# Reading an antibody interface on a ketosteroid isomerase homolog

The target was a ketosteroid isomerase homolog from Parafilimonas, possibly one domain of a longer protein. Its family is named for enzymes that shift a double bond within steroids.

Target sequence: MLMAATVNAAFSQNDDKANVLAVERNVADAFSKHSIPTLLAIFTDDATIITPSGQLITKQQLQHRAQPINGLTLSDMQVKIKGNIAIVTGMQTETGKDASGGPYSLKSYFTDVLERKNGAWLITASQATPVQ

The binder was an antibody Fv, a VH domain paired with a VL domain. Residues are numbered sequentially along each chain. Those marked VH or VL belong to the binder, the others to the target.

Starting design: VH: DVQLQESGPSLVKPSQTLSLTCSVTGDSVSSGLWSWIRKFPGNRLEYMGYVFVAGLRFYNPSLKSRISITRDTSKNQYYLDLNSVTTEDTATYYCANADLEYWGQGTLVTVSA VL: DIVLTQSPATLSVTPGNSVSLSCRASQSIYDNLHWYQQKSHESPRLLIKYVYELESGIPSRFRGRGRGTRFRLSINSVETEDFGMYFCQQAFTKLFTFGGGTKLEIK

Structure prediction before any mutation:
């Protein structure tokens, strides 16, 4: 039993990184599908989101009729697991149409902080900063 | 064009486990929330819960110790297991996507000796 | 749990007349209310999401209104295809809940 306990203590970190990345990919999917229920399932109740334009958004504000959500893709993600906290950095690209109906694209670096609760990873803070 | 279809037994004995399958086409069960809902005699609808990725799931607290929702991404299916059923679990069971926009046809499960 | 109370339980109407169905929430759910129609032997069909937003393919005679705790579904000039059960559903919390339904039947 000592060997098994030692092995268990040494790692679930690869599973954690995979799970955290799966949460991030589902954020992008939920935005692209405009699914408010899915977005609400991903964030902690006290989560805060800072958009590329500098707006501070809470989970309750998402519940109030999220605005139309543009397509979102994530890339270049790096995950750091620190116990029950995960930090993800990467690039997000928002795509959509501007006021004239032409396509637009906005790239931002992002940092997400995730918290492990009841065996699942939830986003508790998110901030994106545009790259010029 | 998302389509969902429930399958499983129509009769289950008390104390046994009710097990249902939802087959999904037009979308992947590896992404998004996938739900189970039931409708009792008398037209009462009850949300049972969802499965999501990465350990995320939610179960109605009234069912928490008896319910399990799982999935198999290789078959594009997800499942309901409800343990220790009683006659009060007799209902029509539906699977549905995250926003409850697409529903299966429903399957009546009767719990009777 | 958020309780949704629908009234009346049954509403009898002659085709061509207009009706209004009520749904009341036990606490504010803001705009997080959806309406479904269910005919015999069919699955629920989403009619309106977020109080006002008609789903694709739903006739414009259906209209939702309300906010907070009080919501209504109106059907102008009821047609014979409209008879059946109507349910409200809240999506404000993880535990979705449904109203008890209103049966719309021919008078």
């Amino acid at each position: 039993m000592l060997m098994a306990a030692t092995v268990n203590a040494a790692f679930s970190q690869n599973d954690d990184k995979a799970n955290v990345l799966a949460v991030e990919r589902n954020v992008a999917d939920a935005f692209s599908k405009h699914s408010i229920p899915t977005l609400l399932a991903i964030f902690t109740d006290d989560a805060t989101i800072i958009t590329p334009s500098g707006q501070l958004i809470t989970k309750q504000q998402l519940q109030h009729r999220a605005q139309p959500i543009n397509g979102l893709t994530l890339s270049d993600m790096q995950v750091k697991i620190k116990g029950n906290i995960a930090i993800v950095t990467g690039m997000q690209t928002e795509t959509g149409k501007d006021a004239s109906g032409g396509p637009y694209s906005l790239k931002s670096y992002f940092t997400d902080v995730l918290e492990r609760k009841n065996g699942a990873w939830l986003i508790t803070a998110s901030q994106a900063t545009p790259v010029q | 064009d998302v389509q969902l279809q429930e399958s499983g037994p129509s009769l289950v004995k008390p104390s046994q486990t009710l097990s249902l399958t939802c087959s999904v086409t037009g979308d992947s069960v590896s992404s998004g929330l996938w739900s189970w809902i039931r409708k009792f005699p008398g037209n009462r609808l009850e949300y049972m819960g969802y499965v999501f990725v990465a350990g995320l799931r939610f179960y109605n607290p009234s069912l928490k110790s008896r319910i399990s929702i799982t999935r198999d991404t290789s078959k594009n299916q997800y499942y309901l297991d409800l343990n220790s059923v009683t006659t009060e679990d007799t209902a029509t069971y539906y699977c549905a996507n995250a926003d409850l926009e697409y529903w299966g046809q429903g399957t009546l499960v009767t719990v009777s000796a | 749990d958020i309780v949704l109370t629908q009234s009346p339980a049954t509403l009898s109407v002659t085709p061509g007349n207009s009706v209004s169905l009520s749904c009341r929430a036990s606490q504010s759910i803001y705009d997080n209310l959806h309406w479904y129609q269910q005919k015999s032997h069919e699955s629920p069909r989403l009619l309106i999401k977020y109080v006002y937003e008609l789903e694709s393919g739903i006739p414009s005679r259906f209209r939702g209104r309300g906010r907070g705790t009080r919501f209504r579904l109106s059907i102008n000039s009821v047609e014979t295809e409209d008879f059946g059960m109507y349910f409200c559903q809240q999506a404000f919390t993880k535990l979705f809940t449904f109203g008890g339904g209103t049966k719309l039947e021919i008078k």

The site combined two helical stretches, one running from N19 to K33 and the other from I36 to I42, with a strand at A120 to L122 and a patch around Q63 to A66. In the starting model, VH covered the helices and strand, while VL reached H64, R65 and the I36–P37 turn. Everything below is computed: a structure prediction model supplied the poses, and its interface score, not a laboratory assay, decided how each mutant was judged.

## The P37 surface and the strand edge

The first mutant combined VH L33R with VH D99I. VH L33, in CDR-H1, had packed against target P37, T38 and A41; VH D99, in CDR-H3, had hydrogen-bonded to S35 and touched P37. The pair was a far poorer predicted binder, and the starting design was kept. The model gave no trustworthy placement for either new side chain. A likely reason is that arginine brought charge to a largely apolar surface while isoleucine gave up a polar partner for S35, but the two effects cannot be separated.

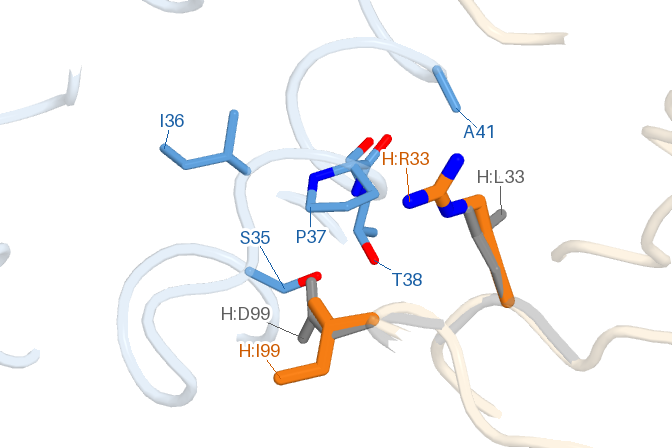
VH L33R and D99I laid onto the earlier design's pose, near target S35, I36, P37, T38 and A41, with old side chains gray, new ones orange and target residues blue. Dashes in these pictures mark polar contacts in a single prediction; the text counts only contacts that most of the models share.

The second mutant carried VH A54T and VH D99Y. VH A54, in CDR-H2, had made only a small contact with target N19, and VH D99 held S35 as before. This combination was strongly disfavored by the calculation and was dropped. Again the pose was too uncertain to read contacts from. Tyrosine cannot supply the negative charge of aspartate, which may have mattered beside S35, though the threonine edit could have contributed.

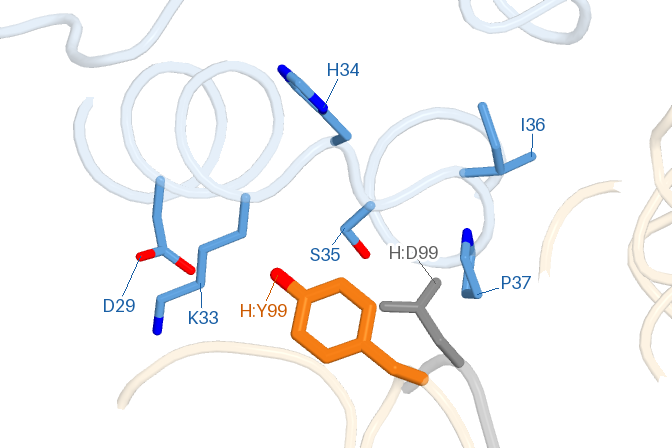
VH D99Y near target D29, K33, H34, S35, I36 and P37.

Next came VH A54Q with VL D31N. VH A54 again started from its small contact with N19, and VL D31, in CDR-L1, sat loosely near H64 and R65. The mutant was expected to enhance affinity, so both edits were carried forward. VH Q54 now packed on N19, A120 and W121, and its side chain hydrogen-bonded to the backbone of W121. VL N31 still made only slight contact. The longer, polar glutamine offers a plausible reason for the gain, although VL D31N was never tested apart from it.

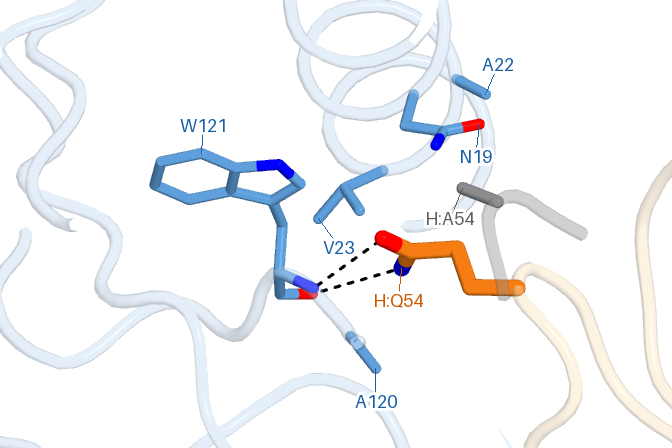
VH A54Q near target N19, A22, V23, A120 and W121.

## The light chain at H34 and P37

VL Y50D and VL E53Y were then made together in CDR-L2. In the best design so far, the VL Y50 side chain hydrogen-bonded to the backbone of H34 and I36 and packed on both residues, while VL E53 hydrogen-bonded to H34. The pair was computed to be unfavorable and was set aside. VL D50 lost steady contact, VL Y53 moved onto P68, and the salt bridge between VH D27 and K33 disappeared. The short aspartate probably could not replace tyrosine's broad aromatic surface, but the double edit leaves the blame shared.

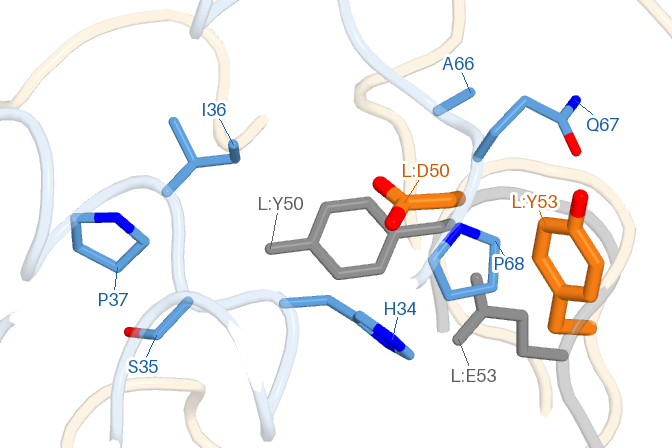
VL Y50D and E53Y near target H34, S35, I36, P37, A66, Q67 and P68.

A single edit followed in CDR-L3: VL A91D. The small VL A91 had only grazed P37. The mutant was a far poorer predicted binder, and alanine stayed. VL D91 actually packed more closely on P37, yet the hydrogen bonds from VL K49 to the K33 backbone and from VL E53 to H34 were lost. A charged group beside an apolar proline is a likely cause.

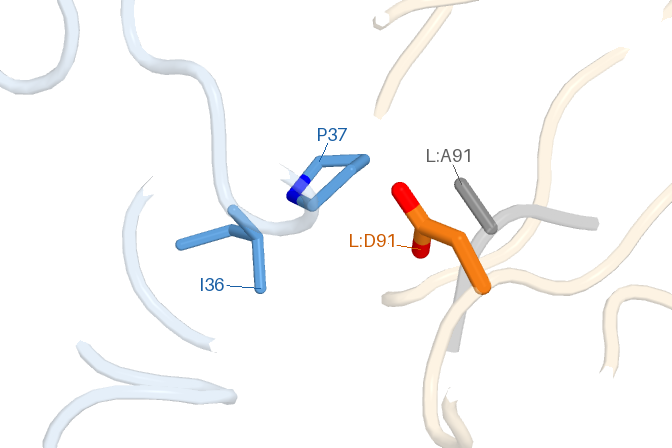
VL A91D near target I36 and P37.

## W121, S35 and H64

VH Q54M was paired with VL K49Q. VH Q54 had been packing on N19, A120 and W121 and bonding to the W121 backbone; VL K49, a framework residue, had hydrogen-bonded to the K33 backbone. The calculation predicted a large loss of affinity, and neither edit was kept. No dependable contacts could be read for the new residues. Each edit removed a polar or charged group that had held the target's backbone, and this mutant could not show which loss counted.

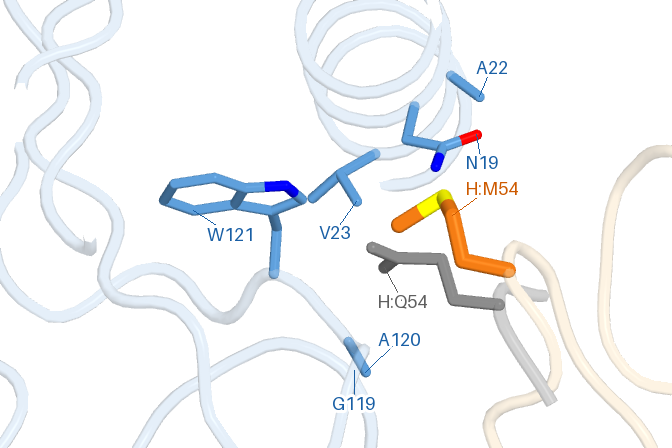
VH Q54M near target N19, A22, V23, G119, A120 and W121.

The next mutant joined VH A98E, in CDR-H3, to VL I29V, in CDR-L1. VH A98 had lain close to S35 and T38 without substantial contact, and VL I29 had no steady target contact. Together they were strongly disfavored by the calculation, so the best design so far stood. The new pose was unreliable. Glutamate's added bulk and charge may have suited that close spot poorly, whereas isoleucine to valine is a mild change; still, the edits were not separated.

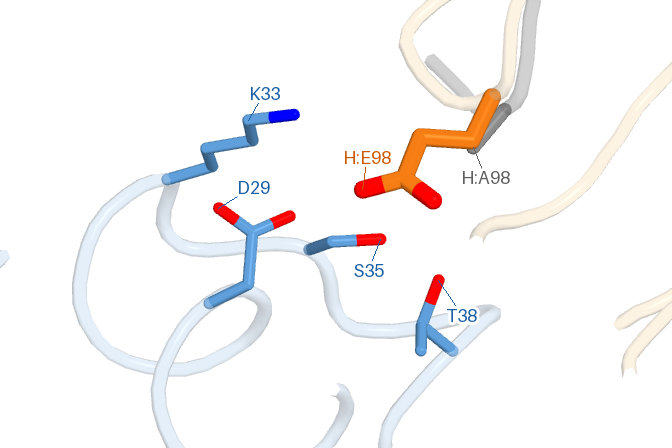
VH A98E near target D29, K33, S35 and T38.

VL Y30R and VL F96V came next. VL Y30, in CDR-L1, had packed on H64, and VL F96, in CDR-L3, on P37. The mutant was a poorer predicted binder and was not adopted. VL R30 kept its packing on H64 and added a hydrogen bond, but VL V96 lost its hold on P37. Elsewhere, the bonds from VL N32 to the Q63 backbone and from VL K49 to the K33 backbone vanished, as did the salt bridge between VH D27 and K33. Valine's smaller, nonaromatic side chain is one probable factor.

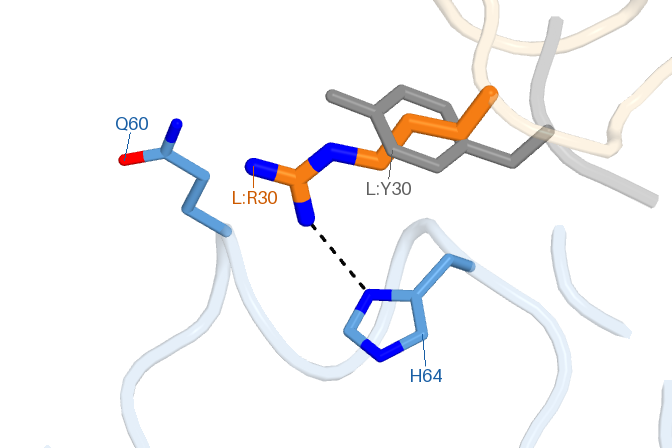
VL Y30R near target Q60 and H64.

VH L33Y was then combined with VL Y30S. VH L33 had packed on P37 and T38, VL Y30 on H64. Affinity was expected to fall sharply, and both original residues remained. VH Y33 kept T38 but not P37, VL S30 lay only loosely near Q63 and H64, and the VH D27 salt bridge was again missing. Serine is too small to replace tyrosine's aromatic surface, which may explain part of the loss.

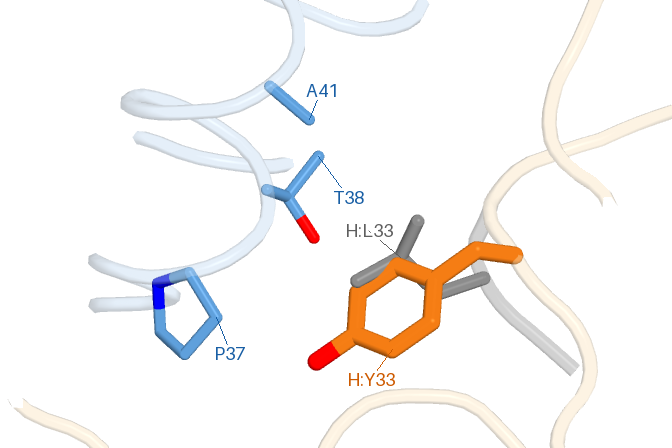
VH L33Y near target P37, T38 and A41.

## CDR-H2 on the N26 helix

VH V53L was tested alone. VH V53 had come near N26 with little real packing. The edit was computed to be favorable, and it joined VH A54Q and VL D31N in the best design so far. VH L53 packed on V23 and N26, and VH S31 regained a hydrogen bond to N26. Leucine's extra apolar reach is the likely reason.

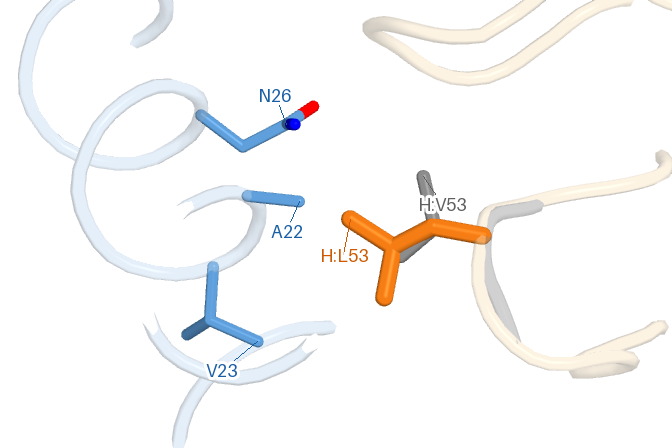
VH V53L near target A22, V23 and N26.

VH E101D, in CDR-H3, altered a residue with no steady target contact. The calculation found essentially no change, so glutamate was retained. VH D101 made no steady contact either, consistent with a conservative swap, same charge and slightly shorter, away from the interface.

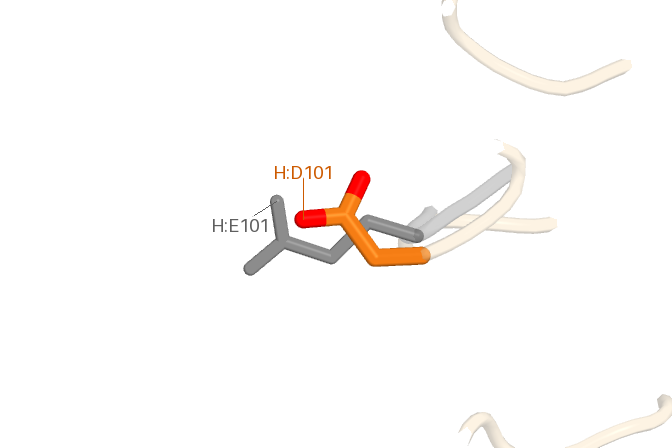
VH E101D, with no target residue close enough to be drawn.

VL A91D was now tried again, on the improved background, where VL A91 still only skimmed P37. It was once more a poorer predicted binder, this time by a plain rather than a large margin, and was rejected. VL D91 again packed on P37. The same mismatch of charge and apolar surface remains a reasonable explanation.

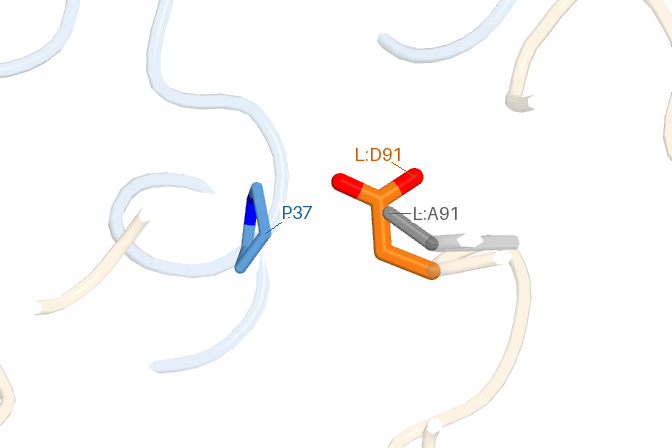
VL A91D near target P37.

VH Q54N shortened the residue that packed on N19, A120 and W121 and bonded to the W121 backbone. Predicted affinity was about the same, and glutamine stayed. VH N54 contacted only N19, now bonding to its backbone. VH D99 gained packing on P37, while VH S31 lost its bond to N26. The new polar contact may have offset the lost reach.

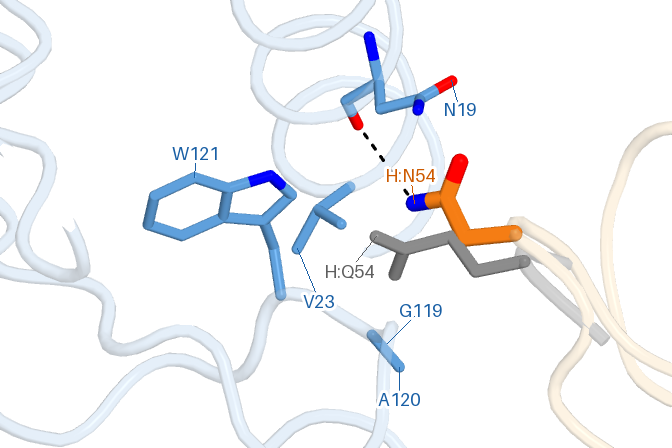
VH Q54N near target N19, V23, G119, A120 and W121.

VH S30A and VH Q54M formed the next pair. VH S30 had only brushed N26; VH Q54 held N19, A120 and W121 as before. The outcome was again roughly level, so neither edit was carried forward. VH A30 made no steady contact, but VH M54 packed on N19, V23, A120 and W121. Methionine's long apolar side chain perhaps compensated for the missing hydrogen bond.

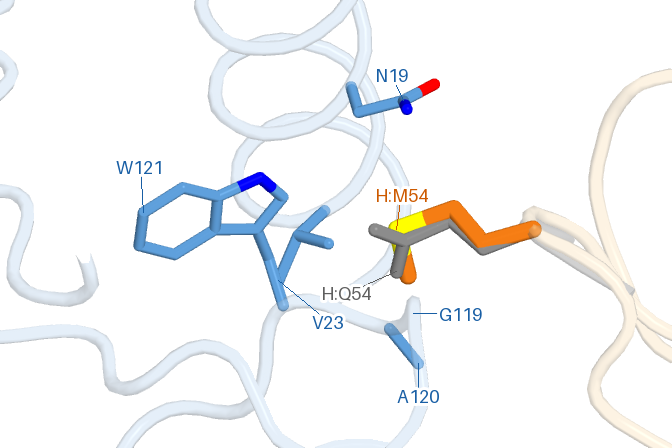
VH Q54M near target N19, V23, G119, A120 and W121.

## VH F52 and its light-chain partners

VH F52I accompanied VL E53N. VH F52, in CDR-H2, had packed on N26, T38, A41 and I42, and VL E53 had hydrogen-bonded to H34. The mutant was disfavored by the calculation and was discarded. VH I52 kept only A41, VL N53 shifted to P68, and VH L33 lost P37 and T38. VH D27 also ended near D29, a like charge. Isoleucine lacks phenylalanine's flat aromatic surface, a probable but not isolated cause.

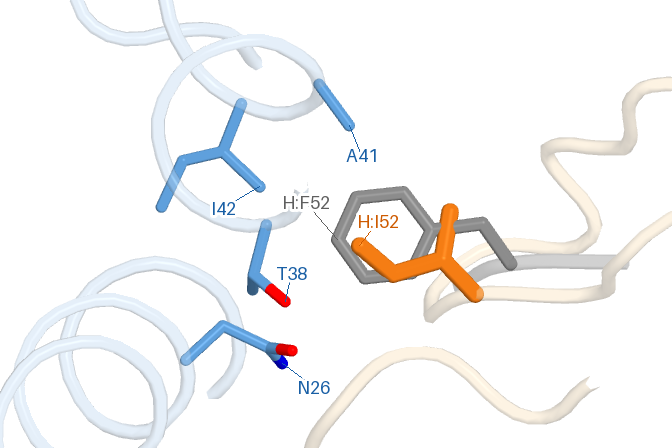
VH F52I near target N26, T38, A41 and I42.

VH F52K was made with VL Y50T. The phenylalanine again covered N26, T38, A41 and I42; VL Y50 bonded to the H34 and I36 backbone and packed on H34, I36 and A66. This was a far poorer predicted binder, and both aromatic residues stayed. No new contacts could be trusted. Losing two aromatic side chains at once is a likely reason, without showing which mattered more.

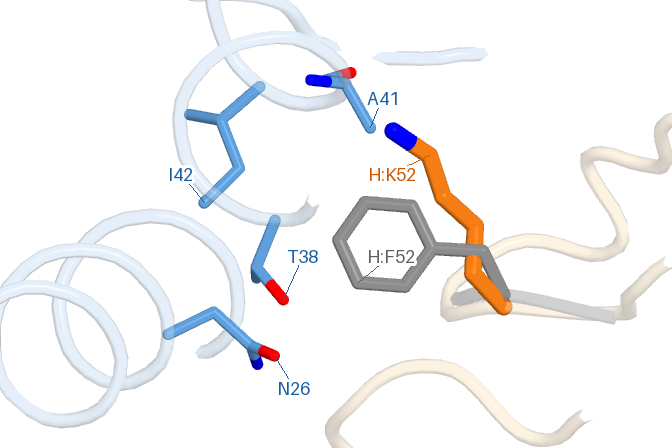
VH F52K laid onto the earlier design's pose, near target N26, T38, A41 and I42.

The overall best design therefore carried VH V53L, VH A54Q and VL D31N, and was a far better predicted binder than the starting design.

Final design: VH: DVQLQESGPSLVKPSQTLSLTCSVTGDSVSSGLWSWIRKFPGNRLEYMGYVFLQGLRFYNPSLKSRISITRDTSKNQYYLDLNSVTTEDTATYYCANADLEYWGQGTLVTVSA VL: DIVLTQSPATLSVTPGNSVSLSCRASQSIYNNLHWYQQKSHESPRLLIKYVYELESGIPSRFRGRGRGTRFRLSINSVETEDFGMYFCQQAFTKLFTFGGGTKLEIK

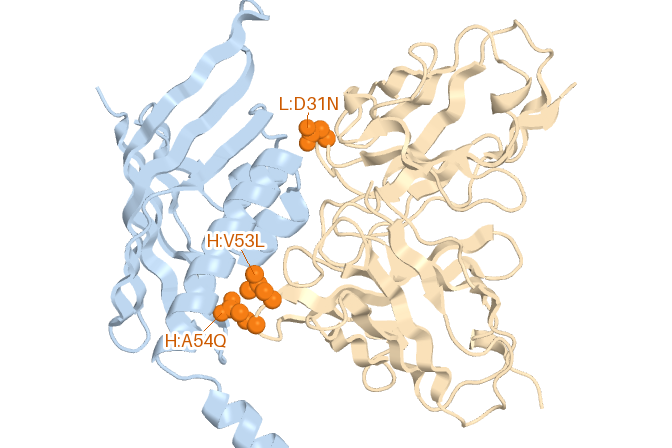
The whole final complex, with the target pale blue, the binder pale orange and the side chains that differ from the start shown as orange spheres.

## What this target wants from a binder

The predictions favor an apolar VH face against the helices. Leucine at VH 53 has the clearest support, having been tested alone. Phenylalanine at VH 52 and leucine at VH 33 also look valuable, since every replacement tried there was unfavorable, though always alongside another edit. VH 54 is more forgiving: glutamine, asparagine and, paired with VH S30A, methionine scored similarly once VH L53 was present. Aspartate at VH 99 suits S35, with the caution that its replacements were never tested singly.

On VL, the predictions favor a small, uncharged residue at 91; aspartate there was unfavorable both times, by itself. Tyrosines at 30 and 50, phenylalanine at 96, lysine at 49 and glutamate at 53 appear worth keeping, but the evidence comes from paired edits. The main things to avoid are charge against P37 and the loss of aromatic surface around H34, I36 and H64.